Designing an antibody Fv against a Chloroflexota aspartyl protease

A surface that mixes charges, exposed backbone and an aromatic ring poses a chemical problem: each polar group that a binder covers gives up water and needs something in return. Our target, an aspartyl protease from Chloroflexota, offers such a surface.

Target sequence: MGVTYARGSITGKSGSRPYEFLVDTGATWLSIPPADIGVLELEALGRNAPITTPNGVFYLPLYRADGVLEGVPFSTYLVEAYIPIVGYRLLQDLGFVVDVLEERIALRTEWLGNLP

Starting design: VH: EVQLQESGPSLVKPSQTLSLTCSVTGDTSKIIDYSWIRKFPGNKLEYMGYIDSDDDTGYHPSLKSRISITRDTSKNQYYLQLNSVTTEDTATYYCARGLMEYWGQGTSVTVSS VL: DIVLTQSPATLSVTPGDSVSLSCRASQSVDKSLHWYQQKSHESPRLLIKYASTLASGIPSRFSGSGSGTDFTLSINSVETEDFGMYFCQQNYNDHQTFGGGTKLEIK

Computed backbone of the complex, before any changes:
Amino acid sequence: MGVTYARGSITGKSGSRPYEFLVDTGATWLSIPPADIGVLELEALGRNAPITTPNGVFYLPLYRADGVLEGVPFSTYLVEAYIPIVGYRLLQDLGFVVDVLEERIALRTEWLGNLP
Amino acid sequence: EVQLQESGPSLVKPSQTLSLTCSVTGDTSKIIDYSWIRKFPGNKLEYMGYIDSDDDTGYHPSLKSRISITRDTSKNQYYLQLNSVTTEDTATYYCARGLMEYWGQGTSVTVSS
Amino acid sequence: DIVLTQSPATLSVTPGDSVSLSCRASQSVDKSLHWYQQKSHESPRLLIKYASTLASGIPSRFSGSGSGTDFTLSINSVETEDFGMYFCQQNYNDHQTFGGGTKLEIK
Repeated sequence: MGVTYARGSITGKSGSRPYEFLVDTGATWLSIPPADIGVLELEALGRNAPITTPNGVFYLPLYRADGVLEGVPFSTYLVEAYIPIVGYRLLQDLGFVVDVLEERIALRTEWLGNLP
Repeated sequence: EVQLQESGPSLVKPSQTLSLTCSVTGDTSKIIDYSWIRKFPGNKLEYMGYIDSDDDTGYHPSLKSRISITRDTSKNQYYLQLNSVTTEDTATYYCARGLMEYWGQGTSVTVSS
Repeated sequence: DIVLTQSPATLSVTPGDSVSLSCRASQSVDKSLHWYQQKSHESPRLLIKYASTLASGIPSRFSGSGSGTDFTLSINSVETEDFGMYFCQQNYNDHQTFGGGTKLEIK
């Protein structure tokens, strides 16, 4: 039993950077490390996202990000995190399913078409 | 460069609806928030609310019952409606983009009989 | 609502002076505190974002500091174009608010 990763990239004003995102359907947001947000010069959205914990709610800045996830282009919201993560919001928006047995993500339409 | 300009009536009668338009040029972003802010006589600023790229809105609690922010992406226009206005709504109204890095020039609105 | 209290209300200085403007939040806003300048008959202009980051095109004589509830905008060697109103604003949560402003005026 392993974890699932997905490959993609994030593009900001200052260029693009490739990532191997940890797929985490328990996380809401796409995320990259804070240093990378600065290097890519991602534009702040002007509001913060609520982050709910057992001890309460805190807020992190939202950034606008363009990119590609497993060959699918996107524009979405992103927050900082210690490691690169792809959360459920982007997966749902793009129509991906998580295949835990094969340790990959796939477009739902393609995944359903390949069922035995 | 992104440019914003507010337009609409300069005089509105009490109990009527104030309708303003923010016209945007030069913005190629697919994901960004637009906001409305007003400045009262006496230099007090109030954040009225925002609309995001998913058409989700957030409004100042005191305005929530009578404010509406909408958009038309084909025209790059953002709209403010404020219902049931009173003389206390007399202000200069601004639209702004993102972390309010870009502001319109503002439009002065007087609510008077 | 998070109340932002700015002090002083008015600050009278001579060009060349260095000044500090205070903004205090009624509860922590972390670093989600921003500073704006508004001159007469102009729209507000973003100076400092996220407490200490200089906005694009803003002269280096402006700087910001603070976190949590206490924030300061500093202007080293005030120039004649710096006179006007200064506002702090928080966007930490969904109910964004502005401070009451500090008027920077010529002595």

Numbering runs sequentially along each chain and follows no antibody scheme. On the target, a loop at A44 to G46 leads into strand residues R47 and N48. Other strands supply Y59, R64 and S75 to Y77, while R89 and D93 are helical. At the start, VH D33 and D52 pair with target R47, VH I31 lies against target R64 and S75 to Y77, and VL touches the loop, N48 and Y59.

All structures and outcomes here are computed, and no experiment backs them. Each round tests a mutation on the working design, the best one so far.

Round 1. The predicted binding outcome for VL D94→L, in CDR-L3, is a wash against the working design. The aspartate only grazes target N48, and the leucine finds no lasting partner. Nearby, the contact with target L45 passes from VH D33 to VH I31. Position 94 seems too peripheral for this swap to matter, and the aspartate stays.

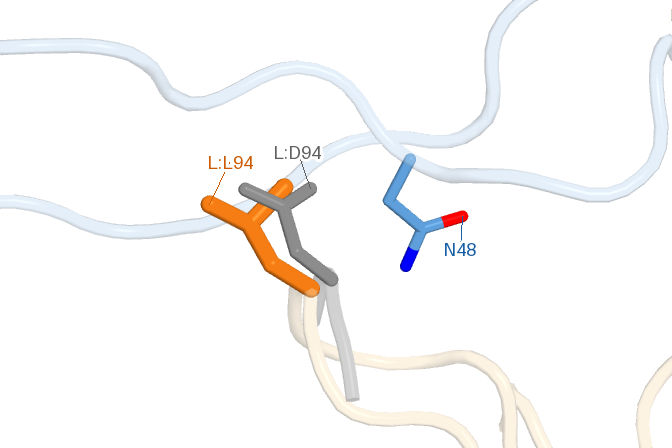
VL D94→L beside target N48, with the old side chain in gray, the new one in orange and target residues in blue. These views use one predicted model apiece and draw its polar contacts as dashes; some don't hold up in repeat predictions, and the text doesn't count them.

Round 2. Against the target, the VL N91→R variant, also in CDR-L3, is predicted to outperform the working design. The asparagine hydrogen-bonds to the backbone of target G46, whereas the arginine rests against that residue. Elsewhere, VH D33 and Y50 gain hydrogen bonds to target Y77 and R47 respectively, and VH D52 meets Y77. The salt bridge from VH R97 to target E43 disappears, as do contacts with target L45 and P61. The benefit may come from this wider resettling. We carry VL R91 forward.

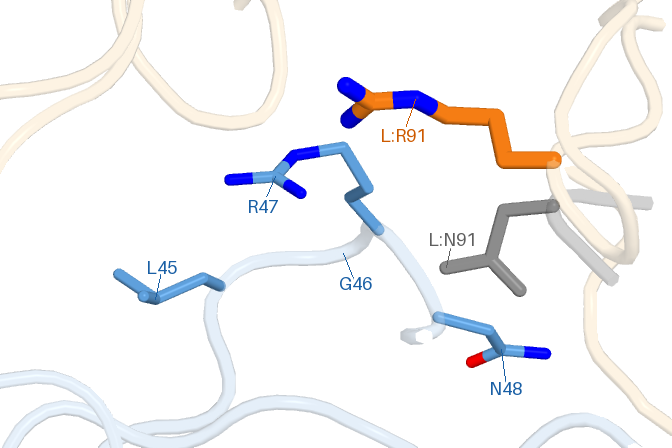
VL N91→R with target L45, G46, R47 and N48.

Round 3. Checked in silico, VH I31→Y in CDR-H1 looks like a downgrade. Like the isoleucine, the tyrosine lies against target R64, S75, T76 and Y77, and it adds hydrogen bonds to the S75 backbone and to D93. The contacts alone do not explain the loss. Perhaps a compact, nonpolar side chain fits better, and the new bonds fail to repay the water they displace. VH I31 remains.

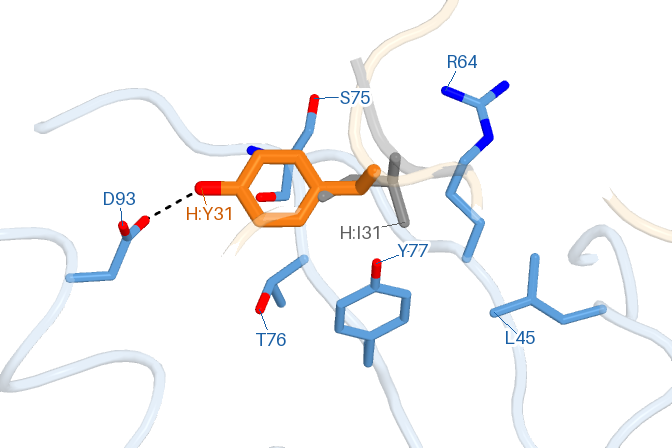
VH I31→Y with target L45, R64, S75 to Y77 and D93.

Round 4. The predicted affinity of the VH D54→Y variant, in CDR-H2, comes out ahead of the working design. The aspartate forms a salt bridge with target R89 but also sits near the negative charge of D93. The tyrosine hydrogen-bonds to target T76 and lies across Y77, R89 and D93. Removing the repulsion and covering more surface plausibly outweigh the lost ion pair. VH Y54 joins the working design.

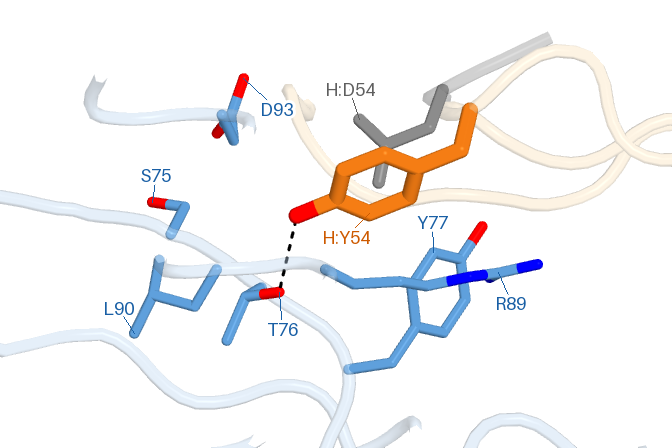
VH D54→Y with target S75 to Y77, R89, L90 and D93.

Round 5. The VH Y50→H variant, in CDR-H2, is modelled as a worse binder than the working design. Both rings lean on target R47 and hydrogen-bond to it, but with histidine the bond between VL S32 and target N48 is lost. The larger, electron-rich tyrosine ring may be a better companion for an arginine. We keep VH Y50.

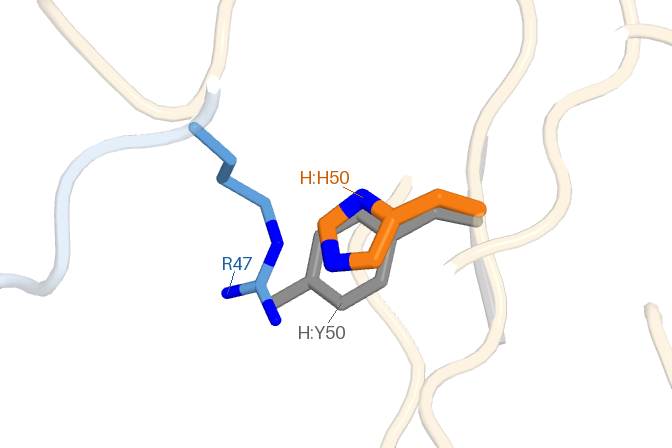
VH Y50→H beside target R47.

Round 6. Should VH S29→K be adopted in CDR-H1, the target is expected to be held about as tightly as before. The serine hardly reaches target R64. The lysine makes a salt bridge with target E43, but it also lies against R64, bringing two positive charges together. Attraction and repulsion may roughly cancel, so the working design keeps its serine.

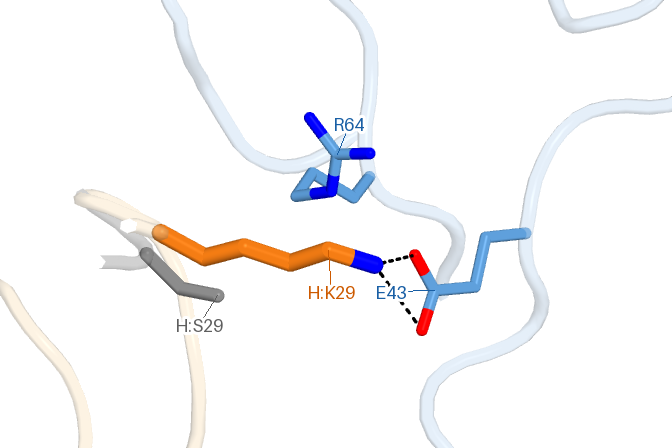
VH S29→K with target E43 and R64.

Round 7. For VH Y50→R, the computed binding outcome is a loss relative to the working design. The arginine still touches target R47, but a close pair of like charges replaces the tyrosine's hydrogen bond. VL R91 gains a bond to the target G46 backbone, while VH L99 leaves target L45 and VL S32 again loses N48. Repulsion probably contributes, and together with round 5 this suggests that R47 prefers the large neutral ring. The tyrosine stays.

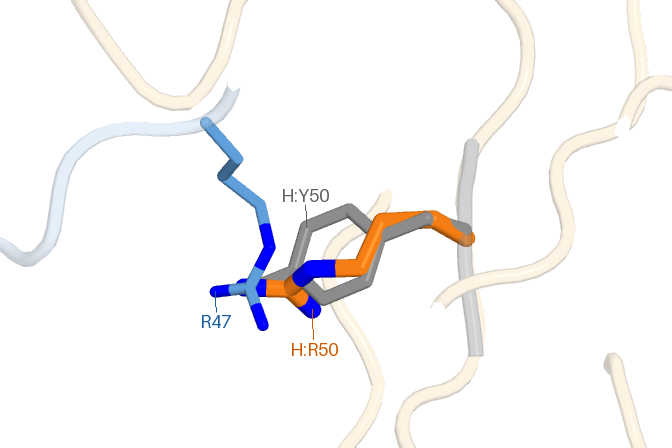
VH Y50→R beside target R47.

Round 8. The VH I31→E variant is predicted to perform far worse against the target than the working design. The glutamate touches the same target residues, R64 and S75 to Y77, without forming a salt bridge to R64. VH S53 also loses its contact with target Y77, and VL S32 its bond to N48. A likely cost is partly burying a charge that has no partner. We retain VH I31.

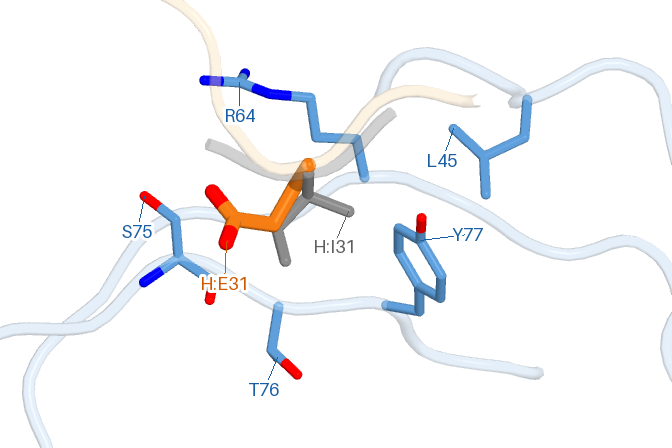
VH I31→E with target L45, R64 and S75 to Y77.

Round 9. In silico, VH I32→L in CDR-H1 looks like a step down for binding. Either residue hydrogen-bonds to target Y77 through its own backbone. With leucine, VH S53 even gains a bond to Y77 and VH L99 reaches target A44, so the contacts leave the result unexplained. Isoleucine branches closer to the backbone and may support the loop differently. It stays in place.

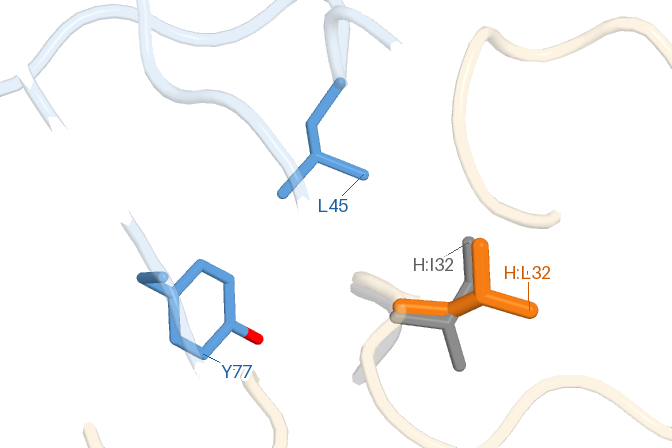
VH I32→L with target L45 and Y77.

Round 10. Set against the working design, the modelled affinity of VH L99→F, in CDR-H3, comes out ahead. The leucine covers target L45 and G46, and the phenylalanine extends that cover to A44, although VL Y50 loses a hydrogen bond to the G46 backbone. Alanine and glycine leave the target's main chain accessible, which probably suits a flat, nonpolar ring. We carry VH F99 forward.

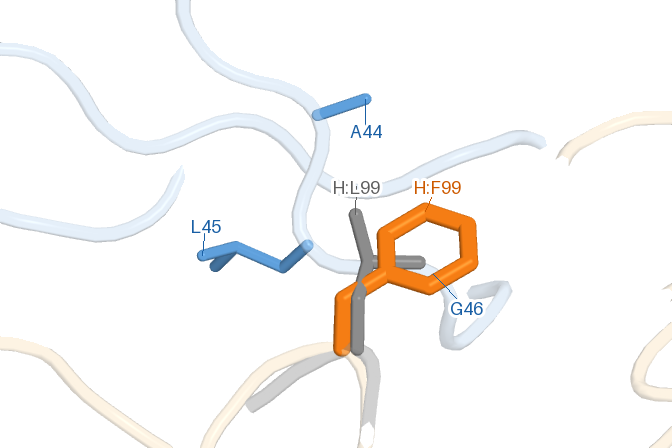
VH L99→F with target A44, L45 and G46.

Round 11. The VH F99→Y variant is predicted to be a weaker binder than the working design. The ring still covers target A44 to G46, and the tyrosine adds a hydrogen bond to the A44 backbone. Nothing in these contacts accounts for the decline. The hydroxyl may cost more to pull out of water than its bond returns, so the phenylalanine stays.

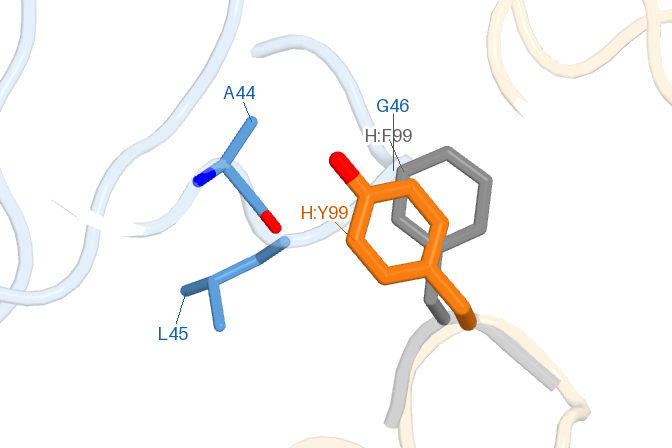
VH F99→Y with target A44, L45 and G46.

Round 12. With VH D56→N in CDR-H2, the modelled grip on the target is about as tight as the working design's. The aspartate forms a salt bridge with target R89, which the asparagine only brushes. VH D52 loses its bridge to R89 too, while VH Y54 gains a hydrogen bond to target D93. The new bond may compensate, or these ion pairs may be worth little. VH D56 is retained.

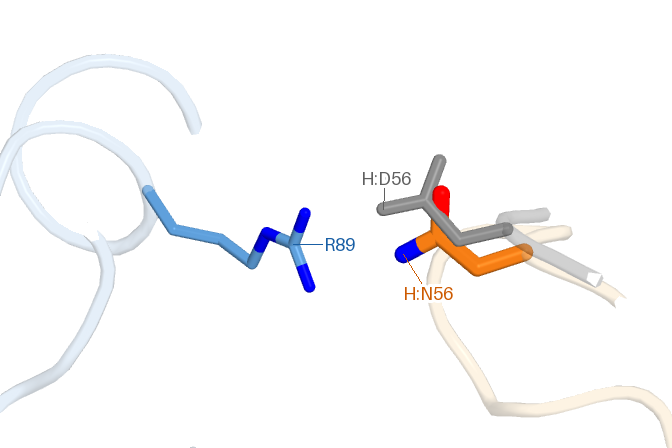
VH D56→N beside target R89.

Round 13. The predicted outcome for VL R91→N, which restores the starting residue, is a loss against the working design. In place of the arginine's contact with target G46, the asparagine bonds to the G46 backbone and, through its own backbone, to target N48. Meanwhile VH I32 loses its bond to target Y77. As in round 2, arginine goes with better VH contact at Y77, suggesting an indirect effect. VL R91 stays.

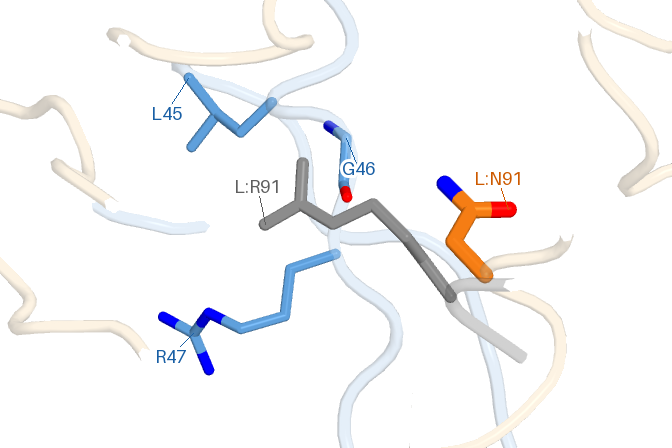
VL R91→N with target L45, G46 and R47.

Round 14. Another reversion, VH Y54→D, is computed to perform worse than the working design. The salt bridge to target R89 returns, along with the like charge near D93, while the tyrosine's bond to T76 and contact with Y77 vanish. A new contact between VH K30 and target S75 does not make up the difference. This supports our reading of round 4, and we keep VH Y54.

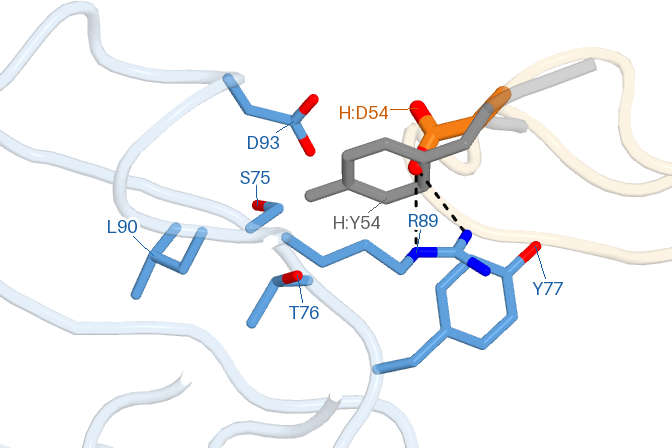
VH Y54→D with target S75 to Y77, R89, L90 and D93.

Round 15. Checked computationally, VH I31→N looks like a large downgrade. The asparagine hydrogen-bonds to both the backbone and side chain of target S75 and still touches T76 and Y77. However, it gives up the isoleucine's contact with target R64, and VH I32 loses its bond to Y77. All three replacements at this position are more polar and all fare worse, which suggests a need for nonpolar packing. The isoleucine remains.

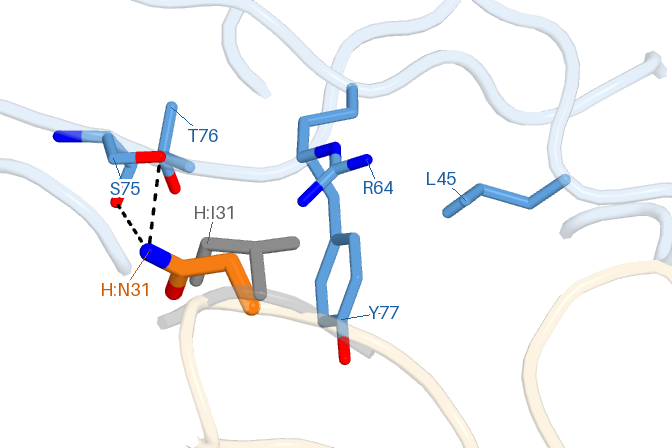
VH I31→N with target L45, R64 and S75 to Y77.

The best design overall is the one reached in round 10, carrying VL N91→R, VH D54→Y and VH L99→F. It is predicted to bind far better than the start, and its interface is modelled with confidence.

Final design: VH: EVQLQESGPSLVKPSQTLSLTCSVTGDTSKIIDYSWIRKFPGNKLEYMGYIDSYDDTGYHPSLKSRISITRDTSKNQYYLQLNSVTTEDTATYYCARGFMEYWGQGTSVTVSS VL: DIVLTQSPATLSVTPGDSVSLSCRASQSVDKSLHWYQQKSHESPRLLIKYASTLASGIPSRFSGSGSGTDFTLSINSVETEDFGMYFCQQRYNDHQTFGGGTKLEIK

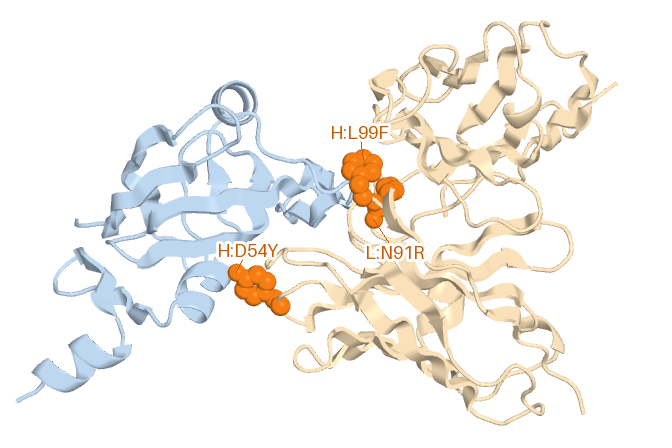
The final complex, with the target in pale blue, the binder in pale orange and the side chains that differ from the start as orange spheres.

What does this target want? The predictions favor isoleucine at VH 31 against target R64 and S75 to Y77, with another isoleucine at VH 32. They favor tyrosine at VH 54 across target Y77, R89 and D93, and phenylalanine at VH 99 over the target's A44 to G46 loop, beside arginine at VL 91. Target R47 is best served by tyrosine at VH 50, accompanied by salt bridges from VH D33 and D52, although those two aspartates are never varied. VH 29, VH 56 and VL 94 tolerate the one mutation tried at each.

The predictions argue against polar side chains at VH 31, a hydroxyl on the VH 99 ring, and charges that face their own kind at target R47 or D93. An extra hydrogen bond or salt bridge is not sufficient reason to accept a mutation, since the modelled gains here come with side chains that trade a polar bond for packing or extend packing already present.